# Side-chain swaps in a minibinder against a DUF4913 protein

The starting design was a helical minibinder of 65 residues, modelled against a DUF4913 domain-containing protein from Micrococcaceae.

Target sequence: MSETAGETPELSEQDLIDNFVDWVEAFIHDIEAVTDDENTRYWCPQWWNHPEAVTRLRALYEEYVRAEDENTLSGWYIYHWDVHAKTLFSPTGPFELCRDRHHFFNRQDTYTPRLVTEAVPNGWAP

Starting design: GPETPEEKRITLKRQPRVYRILRYKAERQPREEYDAVVARYRRQFPPHAQEEIAREAELIWRAAQ

Modelled complex:
Amino acid sequence: MSETAGETPELSEQDLIDNFVDWVEAFIHDIEAVTDDENTRYWCPQWWNHPEAVTRLRALYEEYVRAEDENTLSGWYIYHWDVHAKTLFSPTGPFELCRDRHHFFNRQDTYTPRLVTEAVPNGWAP
Amino acid sequence: GPETPEEKRITLKRQPRVYRILRYKAERQPREEYDAVVARYRRQFPPHAQEEIAREAELIWRAAQ
């Protein structure tokens, strides 16, 4: 009885994803794209098609929520946002090929180049 | 001991992230889509907060029109 399944999930997995997406959209809306002619922040309107960006933004979101709850957002900007934003908006970052629109390498599919790895040799250790 | 009224009060003003999101949505979405977003966020709050959250969401909507 005490299961009180009152712990029945109030939010589905998709609801949690939608909350993350909402945060990205609202937060990015307030980011200036250009500070002058030579300081353009690279971004892609289809940011969700860039796995590295999604990974970084997801981590940033989770820390943002914690920092807001703990009233430590100033630290969030300094210790989390500043370092990730440098990569995210970099001309050599995940949006390099997109700048102001999503860029496809072929006309049939969404394609973003990925790093390739080989299998680690058996017995390898650092 | 029993919770103080302030400890029981839940408002969007105490949820700046959600407030900012709803303001962004109110400026850009049709009413029906806004209401769906509001419903999603309200599910995170206990029943006794629902009237106040709904009132705040309506004020946000009106301010964005």

The binder lay against a largely helical, acidic surface. Its first helix covered target Trp23, Ala26 and Phe27 and set basic side chains against Asp22, Glu25, Asp30 and Glu68, while its second helix met target Leu11, Asp15 and Asn19. All structures and binding effects described here were computational estimates, not measurements.

## 1. p.Pro5Glu

Binder Pro5, in the first helix, had no stable target contact. The glutamate mutant was predicted to finish level with the starting design, which was retained. Glu5 likewise made no contact, and a new salt bridge from binder Arg40 to target Asp18 brought no evident benefit.

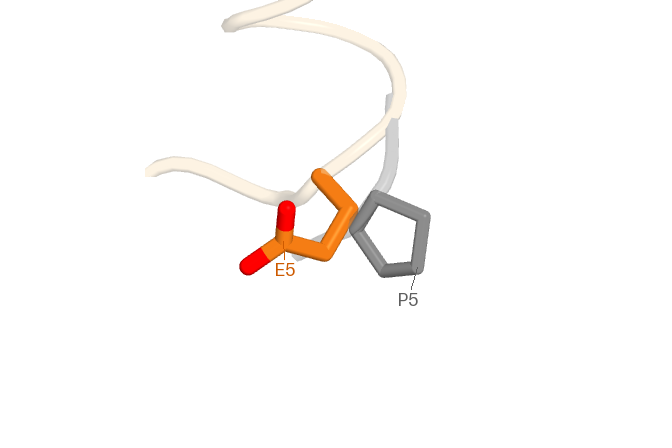
The p.Pro5Glu site, with no target residue near enough to draw; close-ups show old side chains gray, new ones orange and target residues blue. The close-ups each come from a single predicted structure, whose polar contacts are dashed; some don't hold up in repeat predictions, and the text doesn't count them.

## 2. p.Lys25Tyr

Lys25, in the binder's first helix, formed salt bridges with target Asp22 and Glu25. With tyrosine there, predicted binding was far worse, and the swap was dropped. No reliable pose emerged; presumably a bulky, neutral ring could not replace a positive charge between acids.

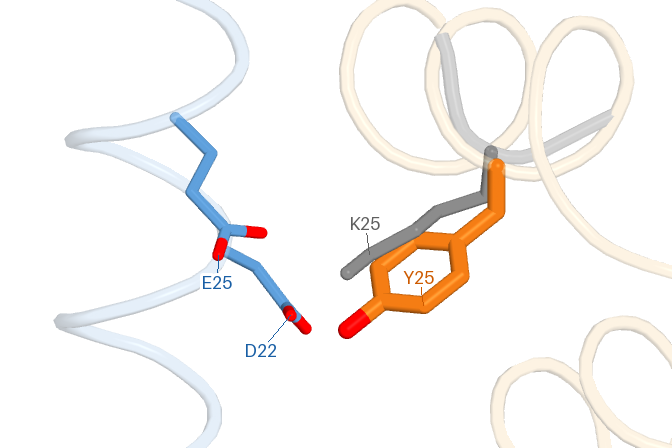
p.Lys25Tyr, overlaid on the earlier pose, with target Asp22 and Glu25.

## 3. p.Arg43Lys

Arg43, in the binder's second helix, paired with target Asp15. Lysine tightened the modelled hold, and this mutant became the best design so far. Lys43 kept the salt bridge and also rested against target Leu11, a possible source of the gain.

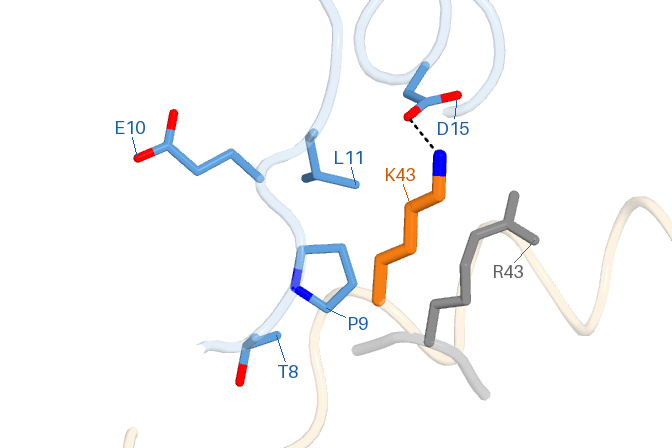
p.Arg43Lys near target Glu10, Leu11 and Asp15.

## 4. p.Arg17Leu + p.Tyr24Trp

In the binder's first helix, Arg17 lay against target Trp23, Tyr64 and Val65 and bonded to Glu68, while Tyr24 covered target Glu25, Ala26 and His29. The mutant complex was expected to form less readily, and neither swap was kept. Leu17 retained only target Trp23, Trp24 missed target Ala26, and binder Ile21 lost target Trp23. New contacts elsewhere, including binder Arg14 with target Asp69, apparently did not compensate.

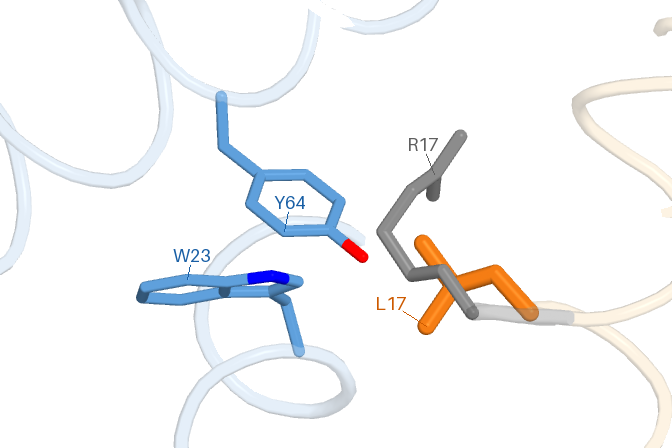
p.Arg17Leu with target Trp23 and Tyr64, the earlier binder overlaid on the new pose.

## 5. p.Arg28Leu

Arg28, in the binder's first helix, leaned on target His29 and hydrogen-bonded to it. The leucine mutant came out far behind the best design so far in the prediction and was discarded. Leu28 made no lasting contact, probably lacking the necessary reach and polar tip, and binder Tyr41 stopped packing against target Asp22.

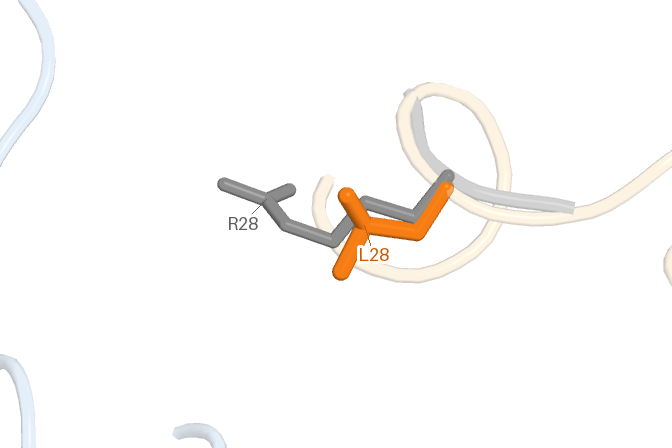
p.Arg28Leu, the earlier binder overlaid on the new pose, with no target residue in drawing range.

## 6. p.Tyr24Phe + p.Pro30Thr

Binder Tyr24 covered target Glu25, Ala26 and His29, whereas Pro30, in a binder loop, had no regular partner. The mutant was predicted to bind better, and both swaps were carried forward. Phe24 touched the same residues and Thr30 none, so the contacts did not explain the gain, and neither swap could be credited alone.

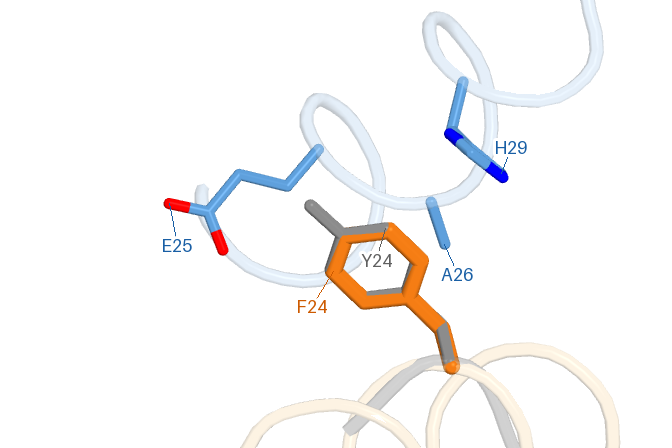
p.Tyr24Phe against target Glu25, Ala26 and His29.

## 7. p.Gln44Trp

Gln44, in the binder's second helix, only grazed target Leu11 and Asn19. Tryptophan made the computed hold far looser and was rejected. Trp44 packed against target Leu11, but the first helix's contacts shifted: binder Arg9 gained a hydrogen bond to the target Asp69 backbone, while Arg17 lost its backbone bond to target Glu68 and Arg20 its packing against target Asp30. The large ring may have disturbed the binder's seating.

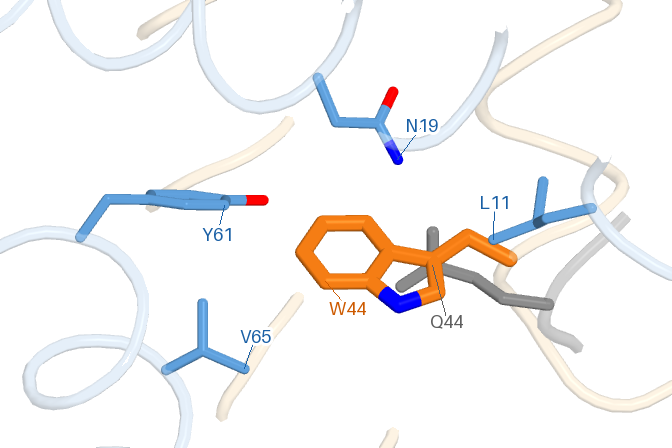
p.Gln44Trp among target Leu11, Asn19, Tyr61 and Val65.

## 8. p.Lys13Ala

Lys13, in the binder's first helix, had no persistent target contact. With alanine, the complex was expected to form more readily, making this the best design so far. Ala13 merely brushed target Glu68, but binder Arg9, Ile10 and Arg14 now engaged target Asp69 through a backbone hydrogen bond, packing and a salt bridge, respectively. Some contacts with target Val65 and Glu68 were lost. The small side chain plausibly let the helix settle toward target Asp69.

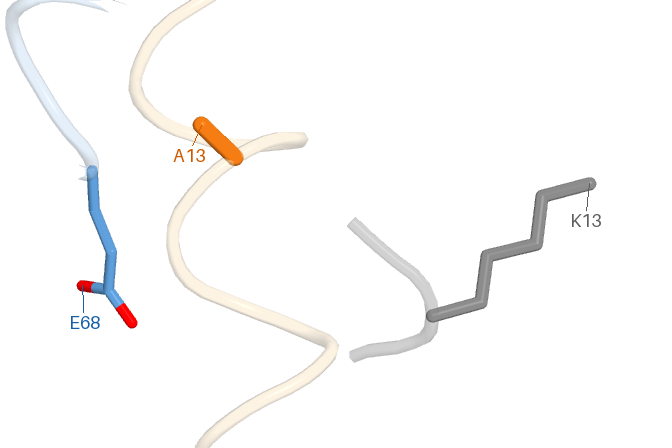
p.Lys13Ala beside target Glu68, the earlier binder overlaid on the new pose.

## 9. p.Arg20Thr

Arg20, in the binder's first helix, lay against target Phe27 and formed a salt bridge with Asp30. The threonine mutant was predicted to roughly match the best design so far and was not adopted. Thr20 made only faint contact with target Ala26, suggesting that the arginine's interactions contributed little overall.

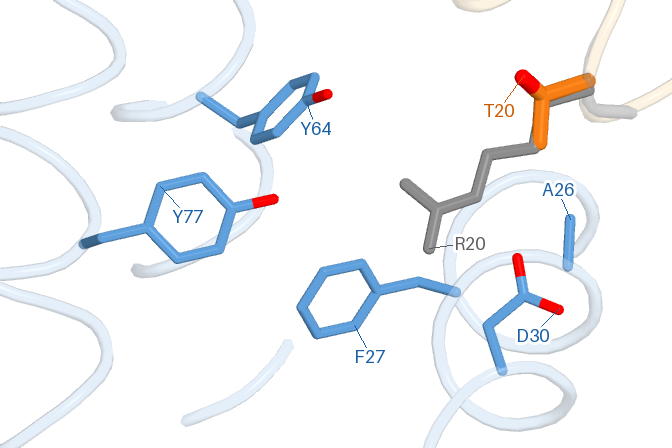
p.Arg20Thr near target Ala26, Phe27 and Asp30.

## 10. p.Phe24Trp

Binder Phe24 sat over target Glu25, Ala26 and His29. With tryptophan, the binder was predicted to bind about equally well, and phenylalanine stayed. Trp24 kept the same partners, so the site seemed to accommodate a larger ring. This cast suspicion on p.Arg17Leu in mutant 4, although the background differed.

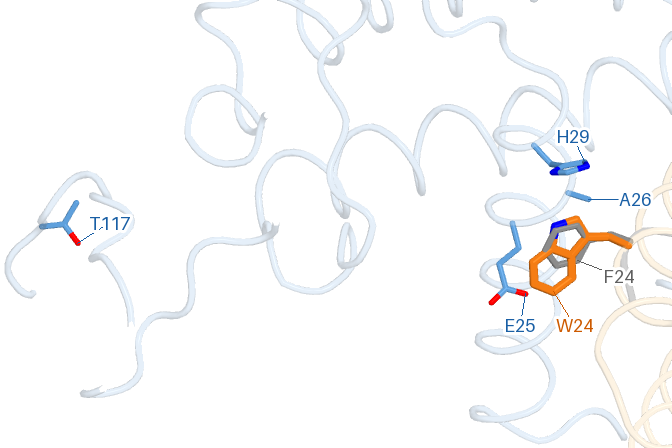
p.Phe24Trp with target Glu25, Ala26, His29 and Thr117.

## 11. p.Arg40Gln

Arg40, in the binder's second helix, packed against target Asp15 and Asp18, hydrogen-bonded to Asn19 and paired with Asp22. Glutamine left the modelled hold far looser and was not kept. The mutant could not be placed with confidence, probably because a shorter, neutral side chain could not span this acidic cluster.

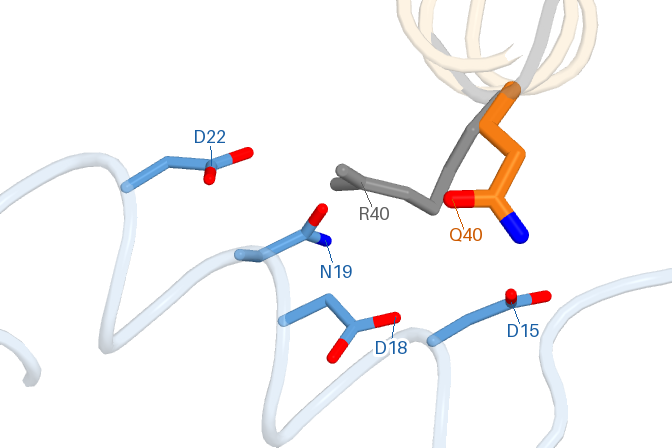
p.Arg40Gln, overlaid on the earlier pose, with target Asp15, Asp18, Asn19 and Asp22.

## 12. p.Phe24Tyr + p.Leu59Arg

Binder Phe24 contacted target Glu25, Ala26 and His29; Leu59, in the third helix, had no stable target partner. The mutant complex was expected to form about as readily, and neither swap was adopted. Tyr24 preserved the ring's contacts and Arg59 made none, consistent with both swaps being tolerated.

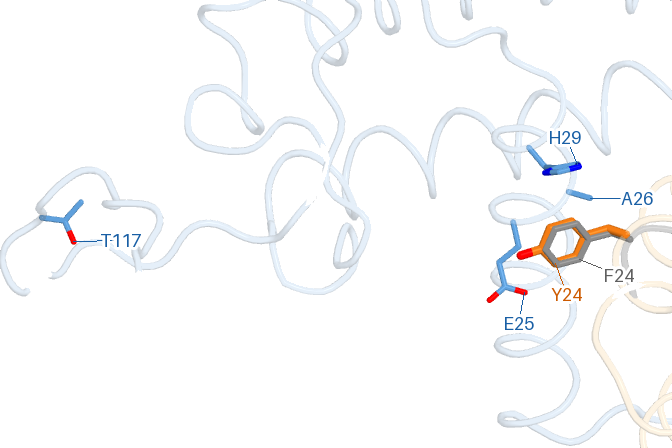
p.Phe24Tyr facing target Glu25, Ala26, His29 and Thr117.

## 13. p.Ala13Val + p.Phe24Tyr

Binder Ala13 lightly touched target Glu68, and Phe24 covered target Glu25, Ala26 and His29. This mutant was predicted to fall far behind the best design so far and was discarded. Tyr24 kept those partners, but Val13 had none. Binder Arg9, Ile10 and Arg14 released target Asp69, while the earlier contacts with target Val65 and Glu68 returned. Since tyrosine was tolerated in mutant 12, the bulkier, β-branched valine was the likelier cause, though it was not tested alone.

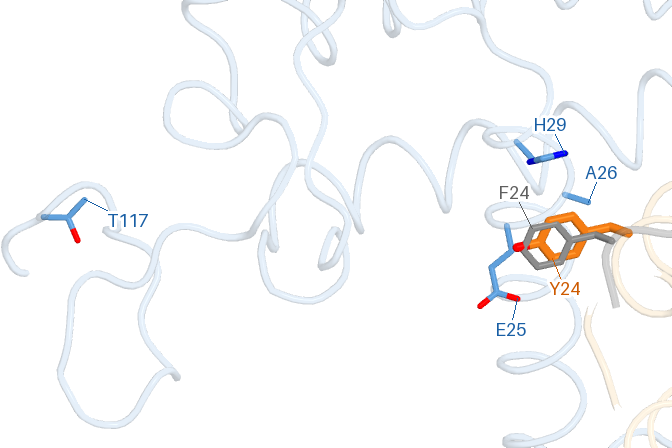
p.Phe24Tyr alongside target Glu25, Ala26, His29 and Thr117.

## 14. p.Ile21Lys

Ile21, in the binder's first helix, packed against target Asp22 and Trp23. With lysine, predicted binding was far worse, and isoleucine stayed. No dependable pose was found. Despite the nearby acid, this position probably needed a nonpolar side chain against the target's tryptophan.

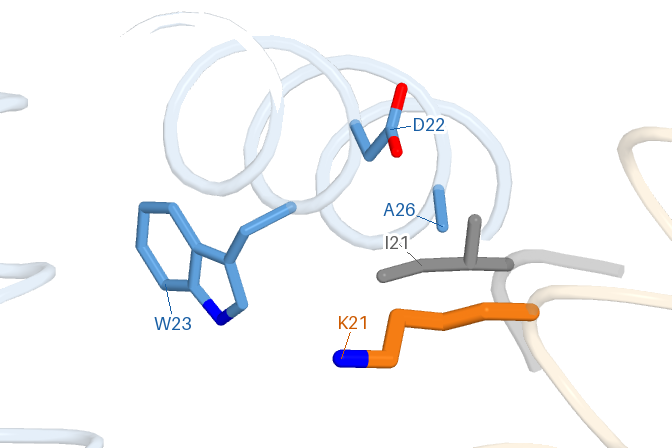
p.Ile21Lys, overlaid on the earlier pose, with target Asp22, Trp23 and Ala26.

## 15. p.Arg9Lys

Arg9, early in the binder's first helix, hydrogen-bonded to the backbone of target Asp69. Lysine made the computed hold neither appreciably tighter nor looser and was not adopted. Lys9 had no consistent contact, so that bond appeared dispensable.

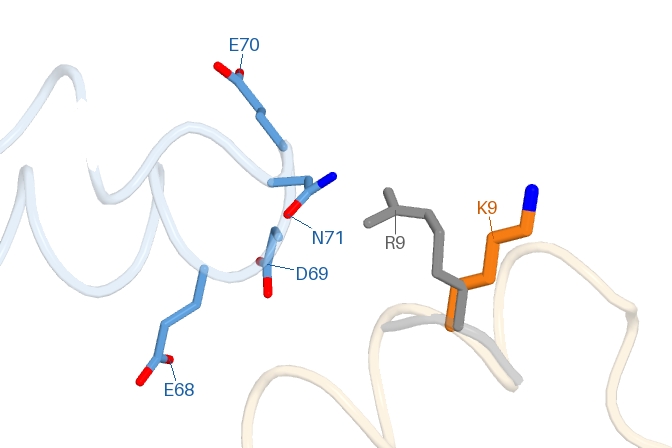
p.Arg9Lys near target Glu68, Asp69, Glu70 and Asn71.

## 16. p.Lys43Arg

Binder Lys43 paired with target Asp15, touched Leu11 and hydrogen-bonded to the Glu10 backbone. With arginine restored, the complex was expected to form about as readily, and lysine was retained. Arg43 kept only the salt bridge, so the advantage of lysine in mutant 3 may have depended on the surrounding design.

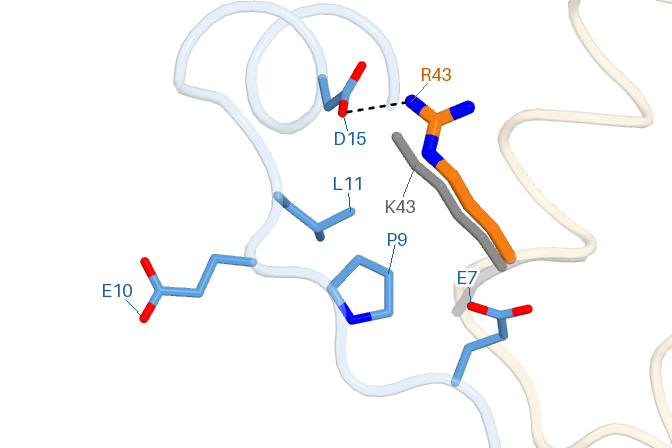
p.Lys43Arg near target Glu10, Leu11 and Asp15.

## The final design and what the target favored

The best design overall was mutant 8, carrying p.Lys13Ala + p.Tyr24Phe + p.Pro30Thr + p.Arg43Lys. It had a confidently modelled interface and was predicted to bind far better than the starting design.

Final design: GPETPEEKRITLARQPRVYRILRFKAERQTREEYDAVVARYRKQFPPHAQEEIAREAELIWRAAQ

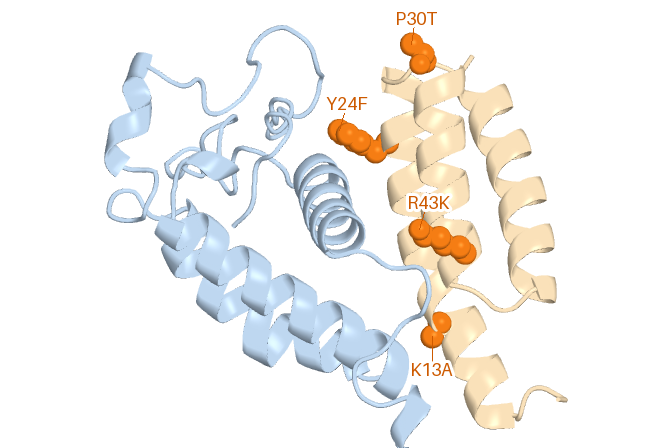
The final complex, with the target pale blue, the binder pale orange and side chains differing from the start as orange spheres.

The predictions favored a nonpolar contact flanked by long, basic side chains: binder Ile21 against target Trp23, Lys25 between target Asp22 and Glu25, and Arg40 across target Asp15 to Asp22. They supported keeping binder Arg28, although it made no steady contact in the final model, and more tentatively Arg17, which paired with target Glu68. Binder Tyr41 hydrogen-bonded to target Asn19 and Asp22 but was never varied.

Alanine was preferred at binder position 13, apparently letting the helix reach target Asp69. Position 24 accepted phenylalanine, tyrosine or tryptophan, and position 43 either lysine or arginine opposite target Asp15. Binder Arg9 and Arg20 seemed replaceable. The models argued against putting a charge at binder position 21, removing one at 25, 28 or 40, and adding bulk at 44 or, probably, 13.